# Reading a nanobody interface on a cupin enzyme

A tryptophan on one of the target's strands is the landmark of this site, a broad aromatic ring in a surface that also carries several acidic side chains. The target is a cupin superfamily enzyme from Gammaproteobacteria, possibly just one domain of it, and the binder is a 125-residue nanobody. All structures and outcomes here are inferred from computational predictions, not measured.

Target sequence: MPEIKIVKNPTEDFLKQIGVASWETWDCPVTEFRLDFDETEKAYILEGEIVVTPDGAASVTIVPGDYVEFPAGLKSMWRVTKQLKKHYSYD

Starting nanobody: QVQLQESGGGTVQPGGSLKLSCSAAPEFFSMFISVGWFRQAPGQEREFVAGIRWSGGDTYYADSVKGRFTISRDNAMNAVYLQMNSVKAEDTAVYYCAARVNGRIIGRADLYDYWGQGTQVTVSS

Predicted starting complex, target first:
């Protein structure tokens, strides 16, 4: 079972070390959609709020300041409740 | 609801040119990270034609269309184009645009999240 990793408010040193500031950005309006991951995505949430419900599992709420890893194989429903902005990168 | 709309299909003579367009509402166009063109001829499986990434603008082509087709993006028009030059009879198909909102793989139809309804291209004399 693929599992979402969440690190709340990681240190600035951690974010600098992995280079988050150079990652691409992604914006998403308030909406709902399915999102399946064919590869692991690392993300740092800048703005907004999402509720992610993995298939067969409890939902998680992701907010600004969260560092998140969405594992390869994850199948999920995304409910963007506030317009979202994130940095993201693939391994 | 995200909707992709193709346009520009029609009949063209062999060796001719045709330009296809794929558009979406601005708010949904901005959430795409890649768009691809696929095509399907009667009795055949849907095949990849061309793709473009939002980041970096990299383009990808099936071998059968390299040098003849060009994919491009126009952010002002919220559109992706497929310029088809030097068309051949085997280019006859329904052409679909499709978009991904995550991931990096280009050319696997099963990974694309949103699809248009298709536009017919017919190459005949």
């Amino acid at each position: 079972m693929p599992e979402i990793k969440i690190v709340k408010n990681p240190t600035e040193d951690f974010l600098k070390q992995i280079g988050v500031a150079s990652w691409e950005t992604w914006d998403c309006p308030v909406t709902e959609f399915r999102l399946d991951f064919d590869e692991t995505e690392k993300a740092y949430i800048l703005e907004g709020e999402i509720v992610v419900t993995p298939d067969g599992a409890a939902s998680v709420t992701i907010v600004p300041g969260d560092y998140v890893e969405f594992p390869a194989g994850l199948k999920s429903m995304w409910r963007v409740t506030k317009q979202l902005k994130k940095h993201y990168s693939y391994d | 609801q995200v909707q992709l709309q193709e346009s520009g299909g029609g009949t063209v003579q062999p060796g001719g040119s045709l330009k296809l367009s794929c558009s979406a509402a601005p708010e949904f166009f901005s959430m795409f990270i890649s768009v691809g063109w696929f095509r399907q001829a009667p009795g055949q499986e849907r095949e990849f034609v061309a793709g473009i990434r939002w980041s970096g603008g990299d383009t990808y082509y099936a071998d059968s269309v390299k040098g003849r087709f060009t994919i491009s993006r126009d952010n002002a028009m919220n559109a992706v184009y497929l310029q088809m030059n030097s068309v051949k009879a085997e280019d006859t198909a329904v052409y679909y645009c499709a978009a991904r909102v995550n991931g990096r793989i280009i050319g696997r139809a099963d990974l694309y999240d949103y699809w248009g309804q298709g536009t017919q291209v017919t190459v005949s004399s």

Numbering runs sequentially along each chain and follows no antibody scheme. In CDR1, the binder's M31 lies against that tryptophan, target W26, and against target C28 and F33. In CDR3, the binder's R100 and R104 form salt bridges with target D38 and E39. Each variant is built on and compared with the baseline, the best design so far.

## CDR1 and the surface around target W26

F28Y+S55F is predicted to leave binding about the same, so the baseline stands. In CDR1, Y28 rests on target P29 just as phenylalanine does, a common pairing of aromatic and proline rings. In CDR2, F55 replaces serine's hydrogen bond to target E24 with a packing contact.

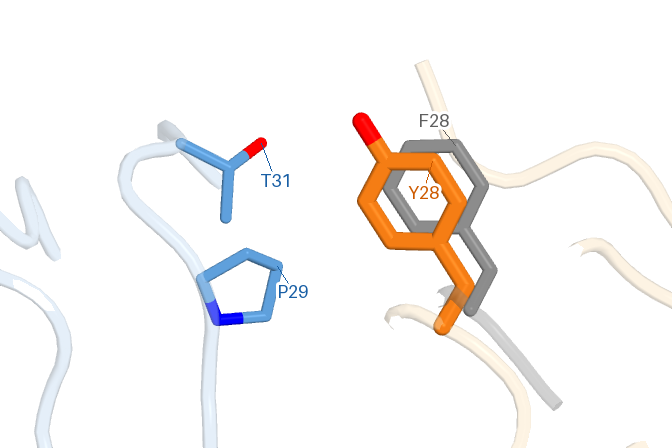
F28Y beside target P29 and T31, with the old side chain gray, the new one orange and the target's residues blue. In every panel, a dashed line is a polar contact in that particular model; the discussion ignores those that don't recur across predictions.

S30I+D113N is predicted to boost binding and becomes the baseline. In CDR1, S30 only grazes target D27, whereas the larger I30 packs against both D27 and P29. In CDR3, D113 has no stable partner, but N113, whose amide can donate hydrogen bonds, bonds to the backbone of target R34. The binder's I33 and V101 also gain packing, although R104 loses a backbone bond to target E39. Either substitution could be responsible.

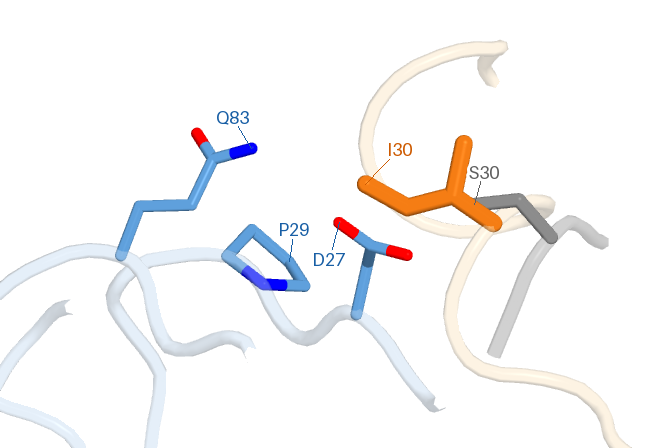
S30I with target D27, P29 and Q83.

With I33L+V35M, both in CDR1, the prediction is again for a boost in binding, and the pair is carried forward. L33 touches the same target rings as isoleucine, W26 and Y88, and binder position 35 has no lasting target contact in either form. The binder's R104 regains its backbone bond and packing at target E39, which suggests a subtle reseating of the loops.

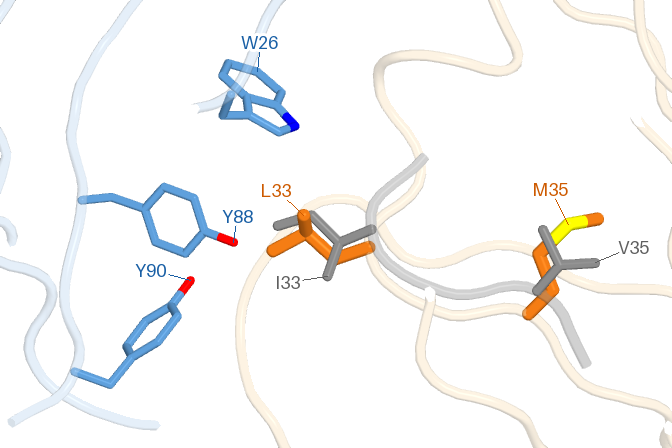
I33L+V35M with target W26, Y88 and Y90.

F32I+V101I makes little difference to predicted binding and is not kept. CDR1 position 32 stays clear of the target. In CDR3, I101 extends valine's packing on target W26 and F33 to L35, but loses the backbone bond to W26. Binder F28 and I30 also lose contacts and N113 loses its hydrogen bond, so gains and losses may cancel.

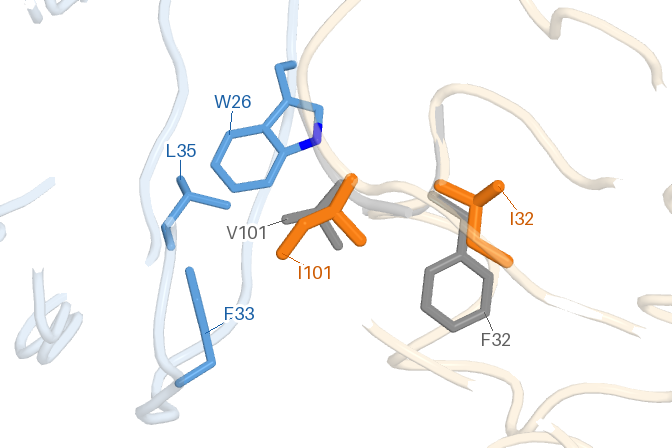
V101I+F32I with target W26, F33 and L35.

A boost in binding is predicted for F28Y+V101I+I105N, which becomes the baseline. Y28 stays on target P29 and I101 again reaches target L35, while M31 gives up its packing on target W26. In CDR3, I105 skims target D38, and N105 skims both D38 and E39. The first two substitutions have each appeared in a neutral variant, so a polar residue beside these acids is a tempting explanation, but the differing partners leave that unproven.

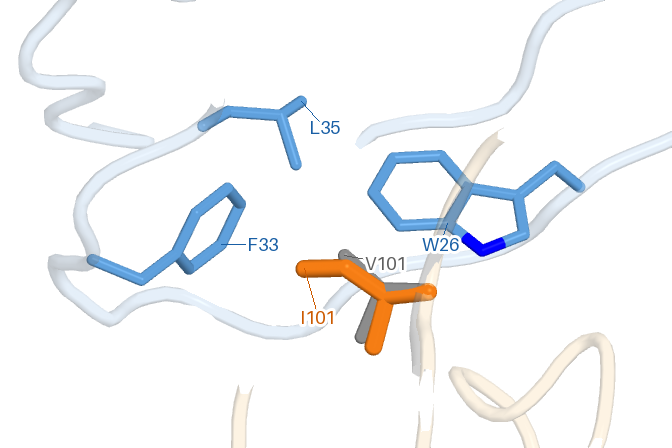
V101I with target W26, F33 and L35.

M31I+L111F is predicted to diminish binding sharply, and the baseline is unchanged. I31 keeps the backbone bond to target W26 and packs on W26 and C28, but misses target P29 and F33. Methionine's long, flexible chain probably spans this patch better than a branched one. In CDR3, F111 leans on target D38 as leucine does. The binder's Y28 and N113 also lose their contacts.

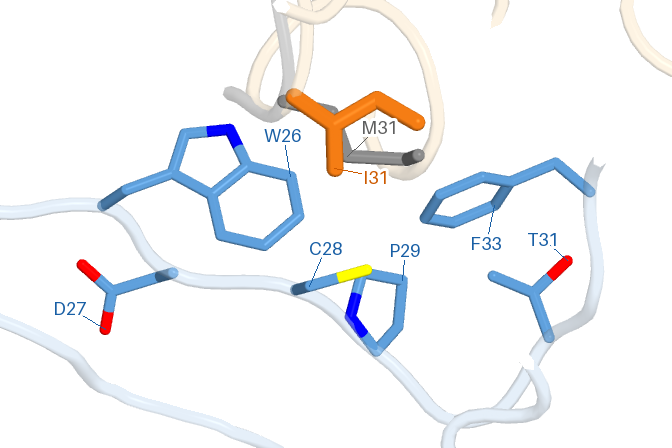
M31I with target W26, C28, P29 and F33.

## CDR3 along target R34 to E41, with CDR1 alongside

M31S+R104I+N113H is also expected to diminish binding greatly and is set aside. No reliable bound structure emerges, so only the old contacts can guide us. Serine is too small to reproduce M31's packing, isoleucine cannot make R104's salt bridges to target E39 and D91, and histidine may not preserve N113's bond to target R34.

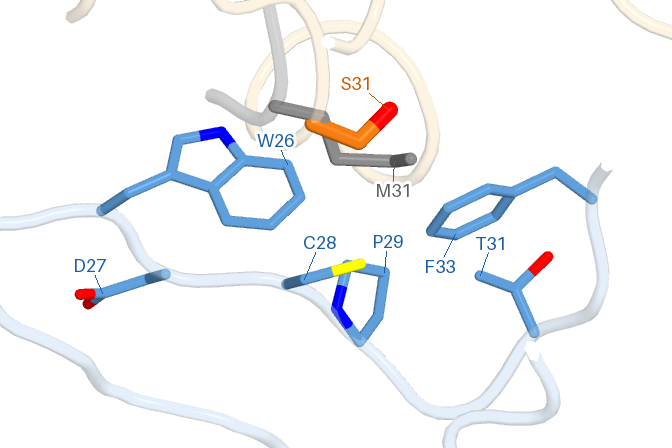
M31S with target W26, C28, P29 and F33.

L33I+N102T diminishes predicted binding and is dropped. I33 only brushes the target rings that L33 packs against. In CDR3, T102 stays on target L35 and adds packing on F37 and a hydrogen bond to E41, but gives up asparagine's bond to the backbone of target D36. Binder I101 leaves target W26 and N113 loses its bond. New contacts evidently need not repay old ones.

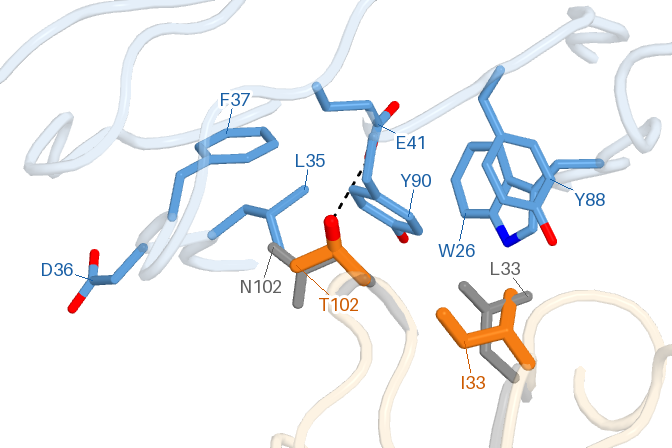
N102T+L33I with target W26, L35, D36, E41 and Y88.

For E27W+G103L, the prediction is severely diminished binding, so neither is retained. The complex cannot be modelled with confidence. In the baseline, CDR1's E27 is in marginal contact with target P29, and CDR3's G103 bonds through its backbone to target Y90. Glycine permits close approaches and unusual backbone angles, which leucine may prevent, though the bulky tryptophan could also interfere.

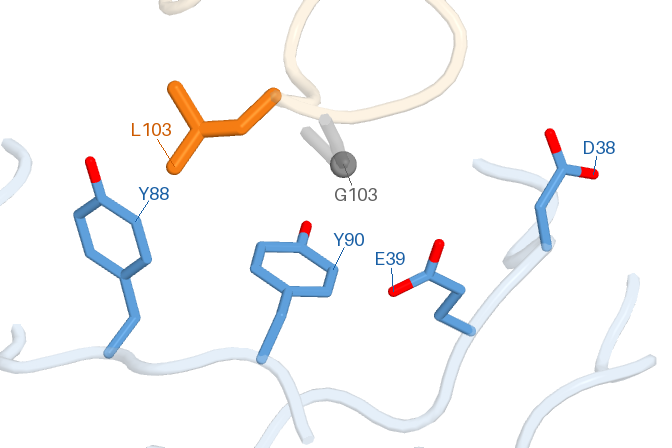
G103L with target D38, E39, Y88 and Y90.

R100A+N105P+Y114W, all in CDR3, is predicted to diminish binding heavily and is discarded. Again the binder's placement is uncertain. Alanine removes R100's salt bridge to target D38, proline constrains the backbone near target D38 and E39, and tryptophan enlarges a residue that only grazes target F33. Their effects cannot be separated.

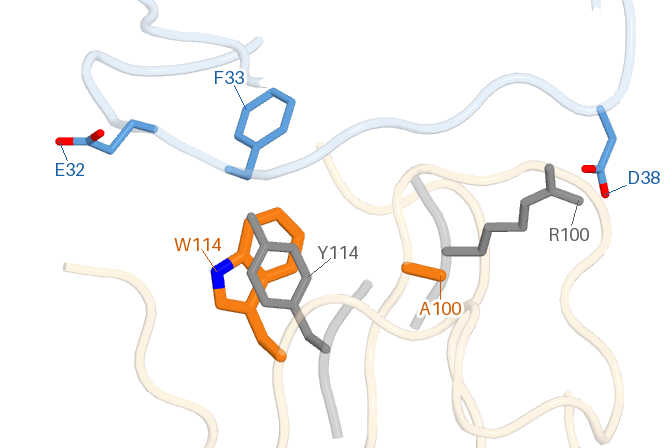
Y114W+R100A with target E32, F33 and D38.

## CDR2 and the outer part of CDR3

W54L+I106V+G107Y is predicted to boost binding, and all three substitutions join the baseline. Position 54 lies in CDR2 and the other two in CDR3. None has a persistent target contact before or after, so contacts do not explain the gain. An effect on loop shape is one possibility.

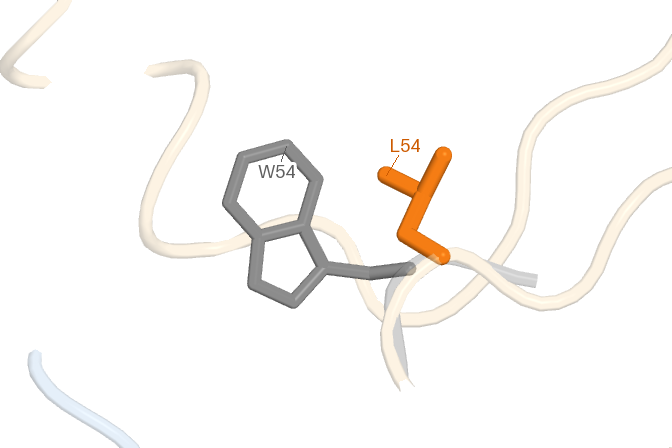
W54L, with no target residue close enough to be drawn.

## The target's acidic side chains and its Y90 loop

I30E+R104H is expected to diminish binding and is not adopted. E30 puts a negative charge beside target D27, where isoleucine offers uncharged packing. H104 still packs on target E39 and Y90 and hydrogen bonds to E39, but loses the salt bridge and the bond to Y90's backbone. Histidine is shorter than arginine and mostly neutral, so both substitutions plausibly worsen the charge match.

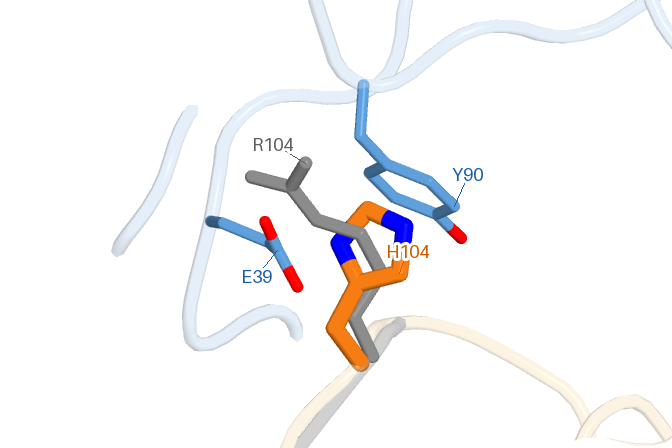
R104H with target E39 and Y90.

Predicted binding is greatly diminished by G103E+N113L, and the baseline holds. There is no trustworthy bound structure to inspect. Glutamate brings bulk and negative charge to the glycine that bonds to target Y90, near the target's acids, while leucine lacks the amide N113 offers target R34. Both replacements of G103 accompany large losses, consistent with a need for glycine, though neither is tested alone.

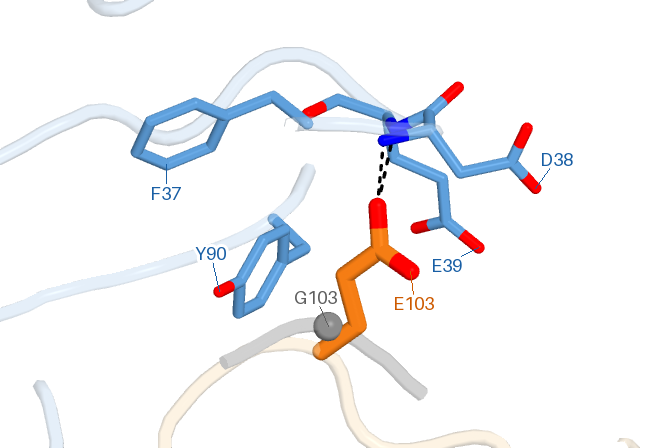
G103E with target F37, D38, E39 and Y90.

N102H+L111I+N113D is predicted to diminish binding steeply and is left behind. H102 looks well connected, packing on target L35, F37 and Y90 and hydrogen bonding to D38, E41 and Y90, yet it lacks the bond to target D36's backbone. I111 nearly loses touch with target D38, and D113 has no bond to target R34. Binder I101 and R104 also lose packing, so the histidine may be displacing its loop.

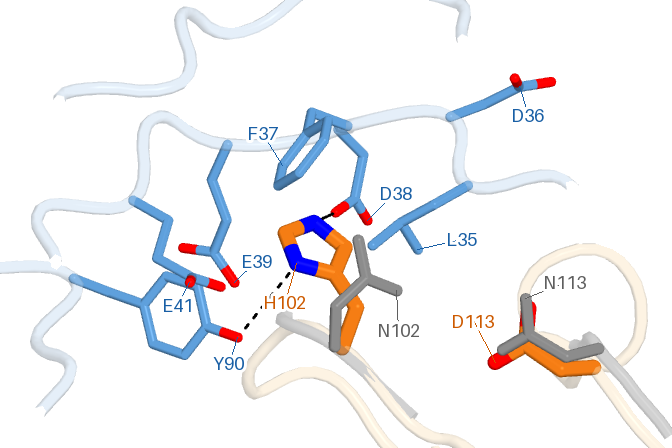
N102H+N113D with target L35, D36, D38, E41 and Y90.

L33I+R104H diminishes binding in the prediction, leaving the baseline in place. Binder position 33 shifts its packing from target Y88 to W26. H104 keeps the backbone bond to target E39 and packing on Y90, but again makes no salt bridge, and N113 loses its bond. Each substitution has now appeared in two losing variants, which points toward leucine and arginine without isolating either.

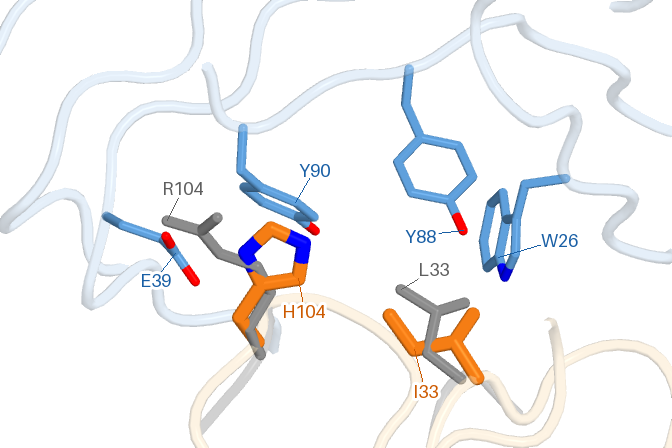
R104H+L33I with target W26, E39, Y88 and Y90.

N102S+N105I is predicted to diminish binding by a wide margin and is not kept. S102 touches target L35 but makes no bond to the D36 backbone, while I105, like asparagine, only skims target D38 and E39. Binder I101 again leaves target W26 and N113 loses its bond. Threonine, histidine and serine at 102 all miss the D36 bond, suggesting that asparagine's reach and amide help position CDR3.

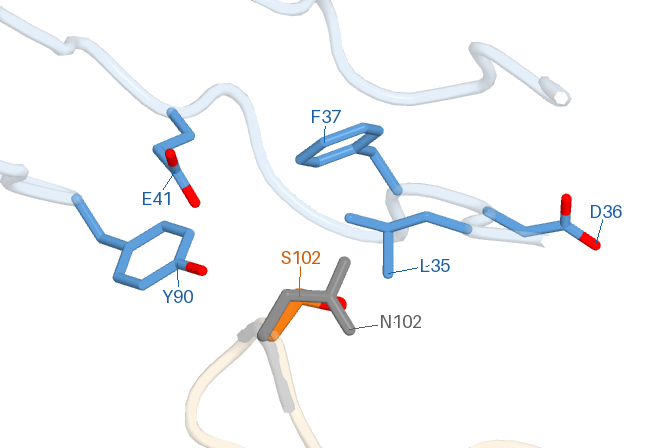
N102S with target L35, D36, F37, E41 and Y90.

## The edge at target P29 and T31

Diminished binding is predicted for E27F+M31L, so the baseline remains. F27 packs on target P29 and T31, more contact than glutamate makes. L31, however, keeps only the backbone bond to target W26 and packing on C28, and binder Y28 and I30 lose their packing. Like isoleucine, leucine misses target F33, supporting the inference that methionine's reach matters.

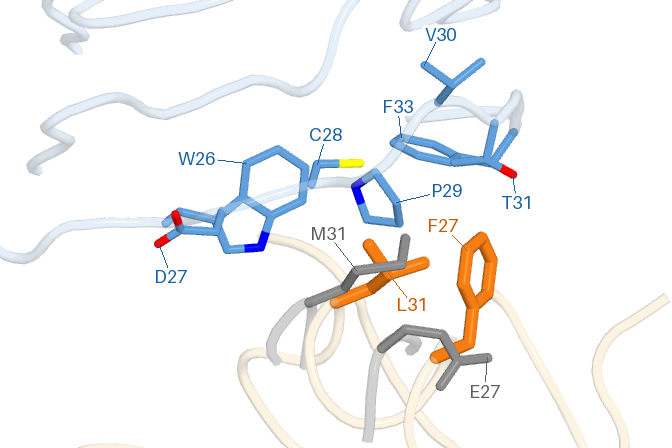
M31L+E27F with target W26, C28, P29, T31 and F33.

Y28W+L111D+Y114S is predicted to diminish binding and is not carried forward. W28 covers target T31 as well as P29, and binder M31 regains packing on target W26. But D111 sets a negative charge against target D38, and S114 loses tyrosine's light touch on target F33. Binder R104 and N113 also lose contacts. Charge repulsion is a plausible cause, though it is not isolated.

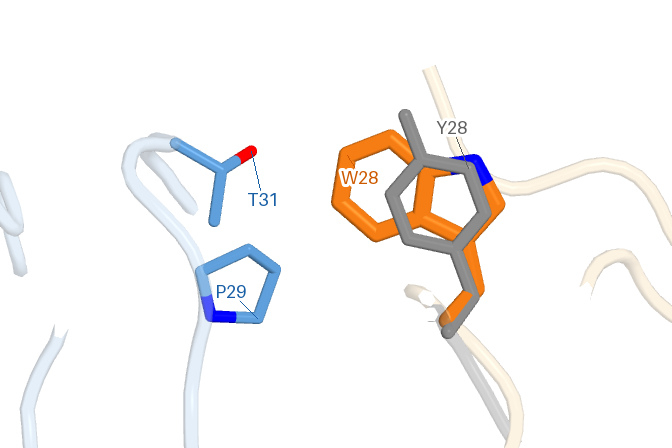
Y28W with target P29 and T31.

## What this target asks of a binder

The best design overall is the baseline established by W54L+I106V+G107Y, which also carries F28Y, S30I, I33L, V35M, V101I, I105N and D113N. Its interface is modelled with confidence, and its predicted binding is far better than that of the starting nanobody.

Final nanobody: QVQLQESGGGTVQPGGSLKLSCSAAPEYFIMFLSMGWFRQAPGQEREFVAGIRLSGGDTYYADSVKGRFTISRDNAMNAVYLQMNSVKAEDTAVYYCAARINGRNVYRADLYNYWGQGTQVTVSS

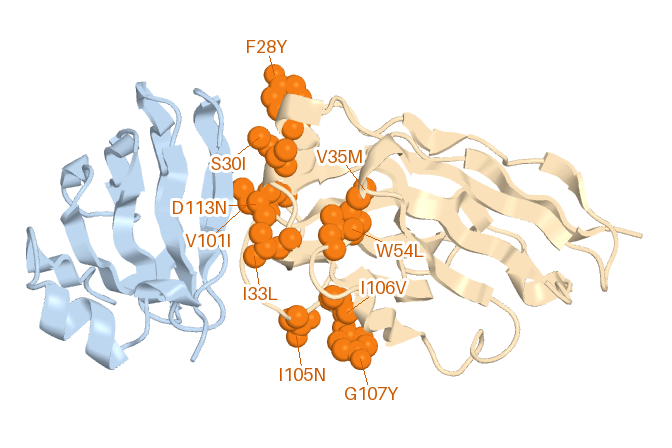
The whole final complex, with the target pale blue, the binder pale orange and the side chains that differ from the start as orange spheres.

Around target W26, the predictions favor hydrophobic side chains of particular shapes. The binder has an aromatic ring at 28 on target P29, isoleucine at 30 against target D27, and leucine at 33 on target Y88. Flexible methionine at 31 spans target C28, P29 and F33, while isoleucine at 101 covers target W26, F33 and L35.

Along the acidic stretch, they favor arginines at binder positions 100 and 104, paired with target D38 and E39, and leucine at 111 against D38. Asparagines at 102 and 113 bond to the target backbone at D36 and R34, and glycine at 103 bonds to target Y90.

The predictions argue against acids at binder positions 30 and 111, a side chain at 103, shorter or branched replacements for M31, and giving up either the arginines or the N102 bond for other contacts. Because every variant combines substitutions, these preferences are inferences, firmest where several variants agree.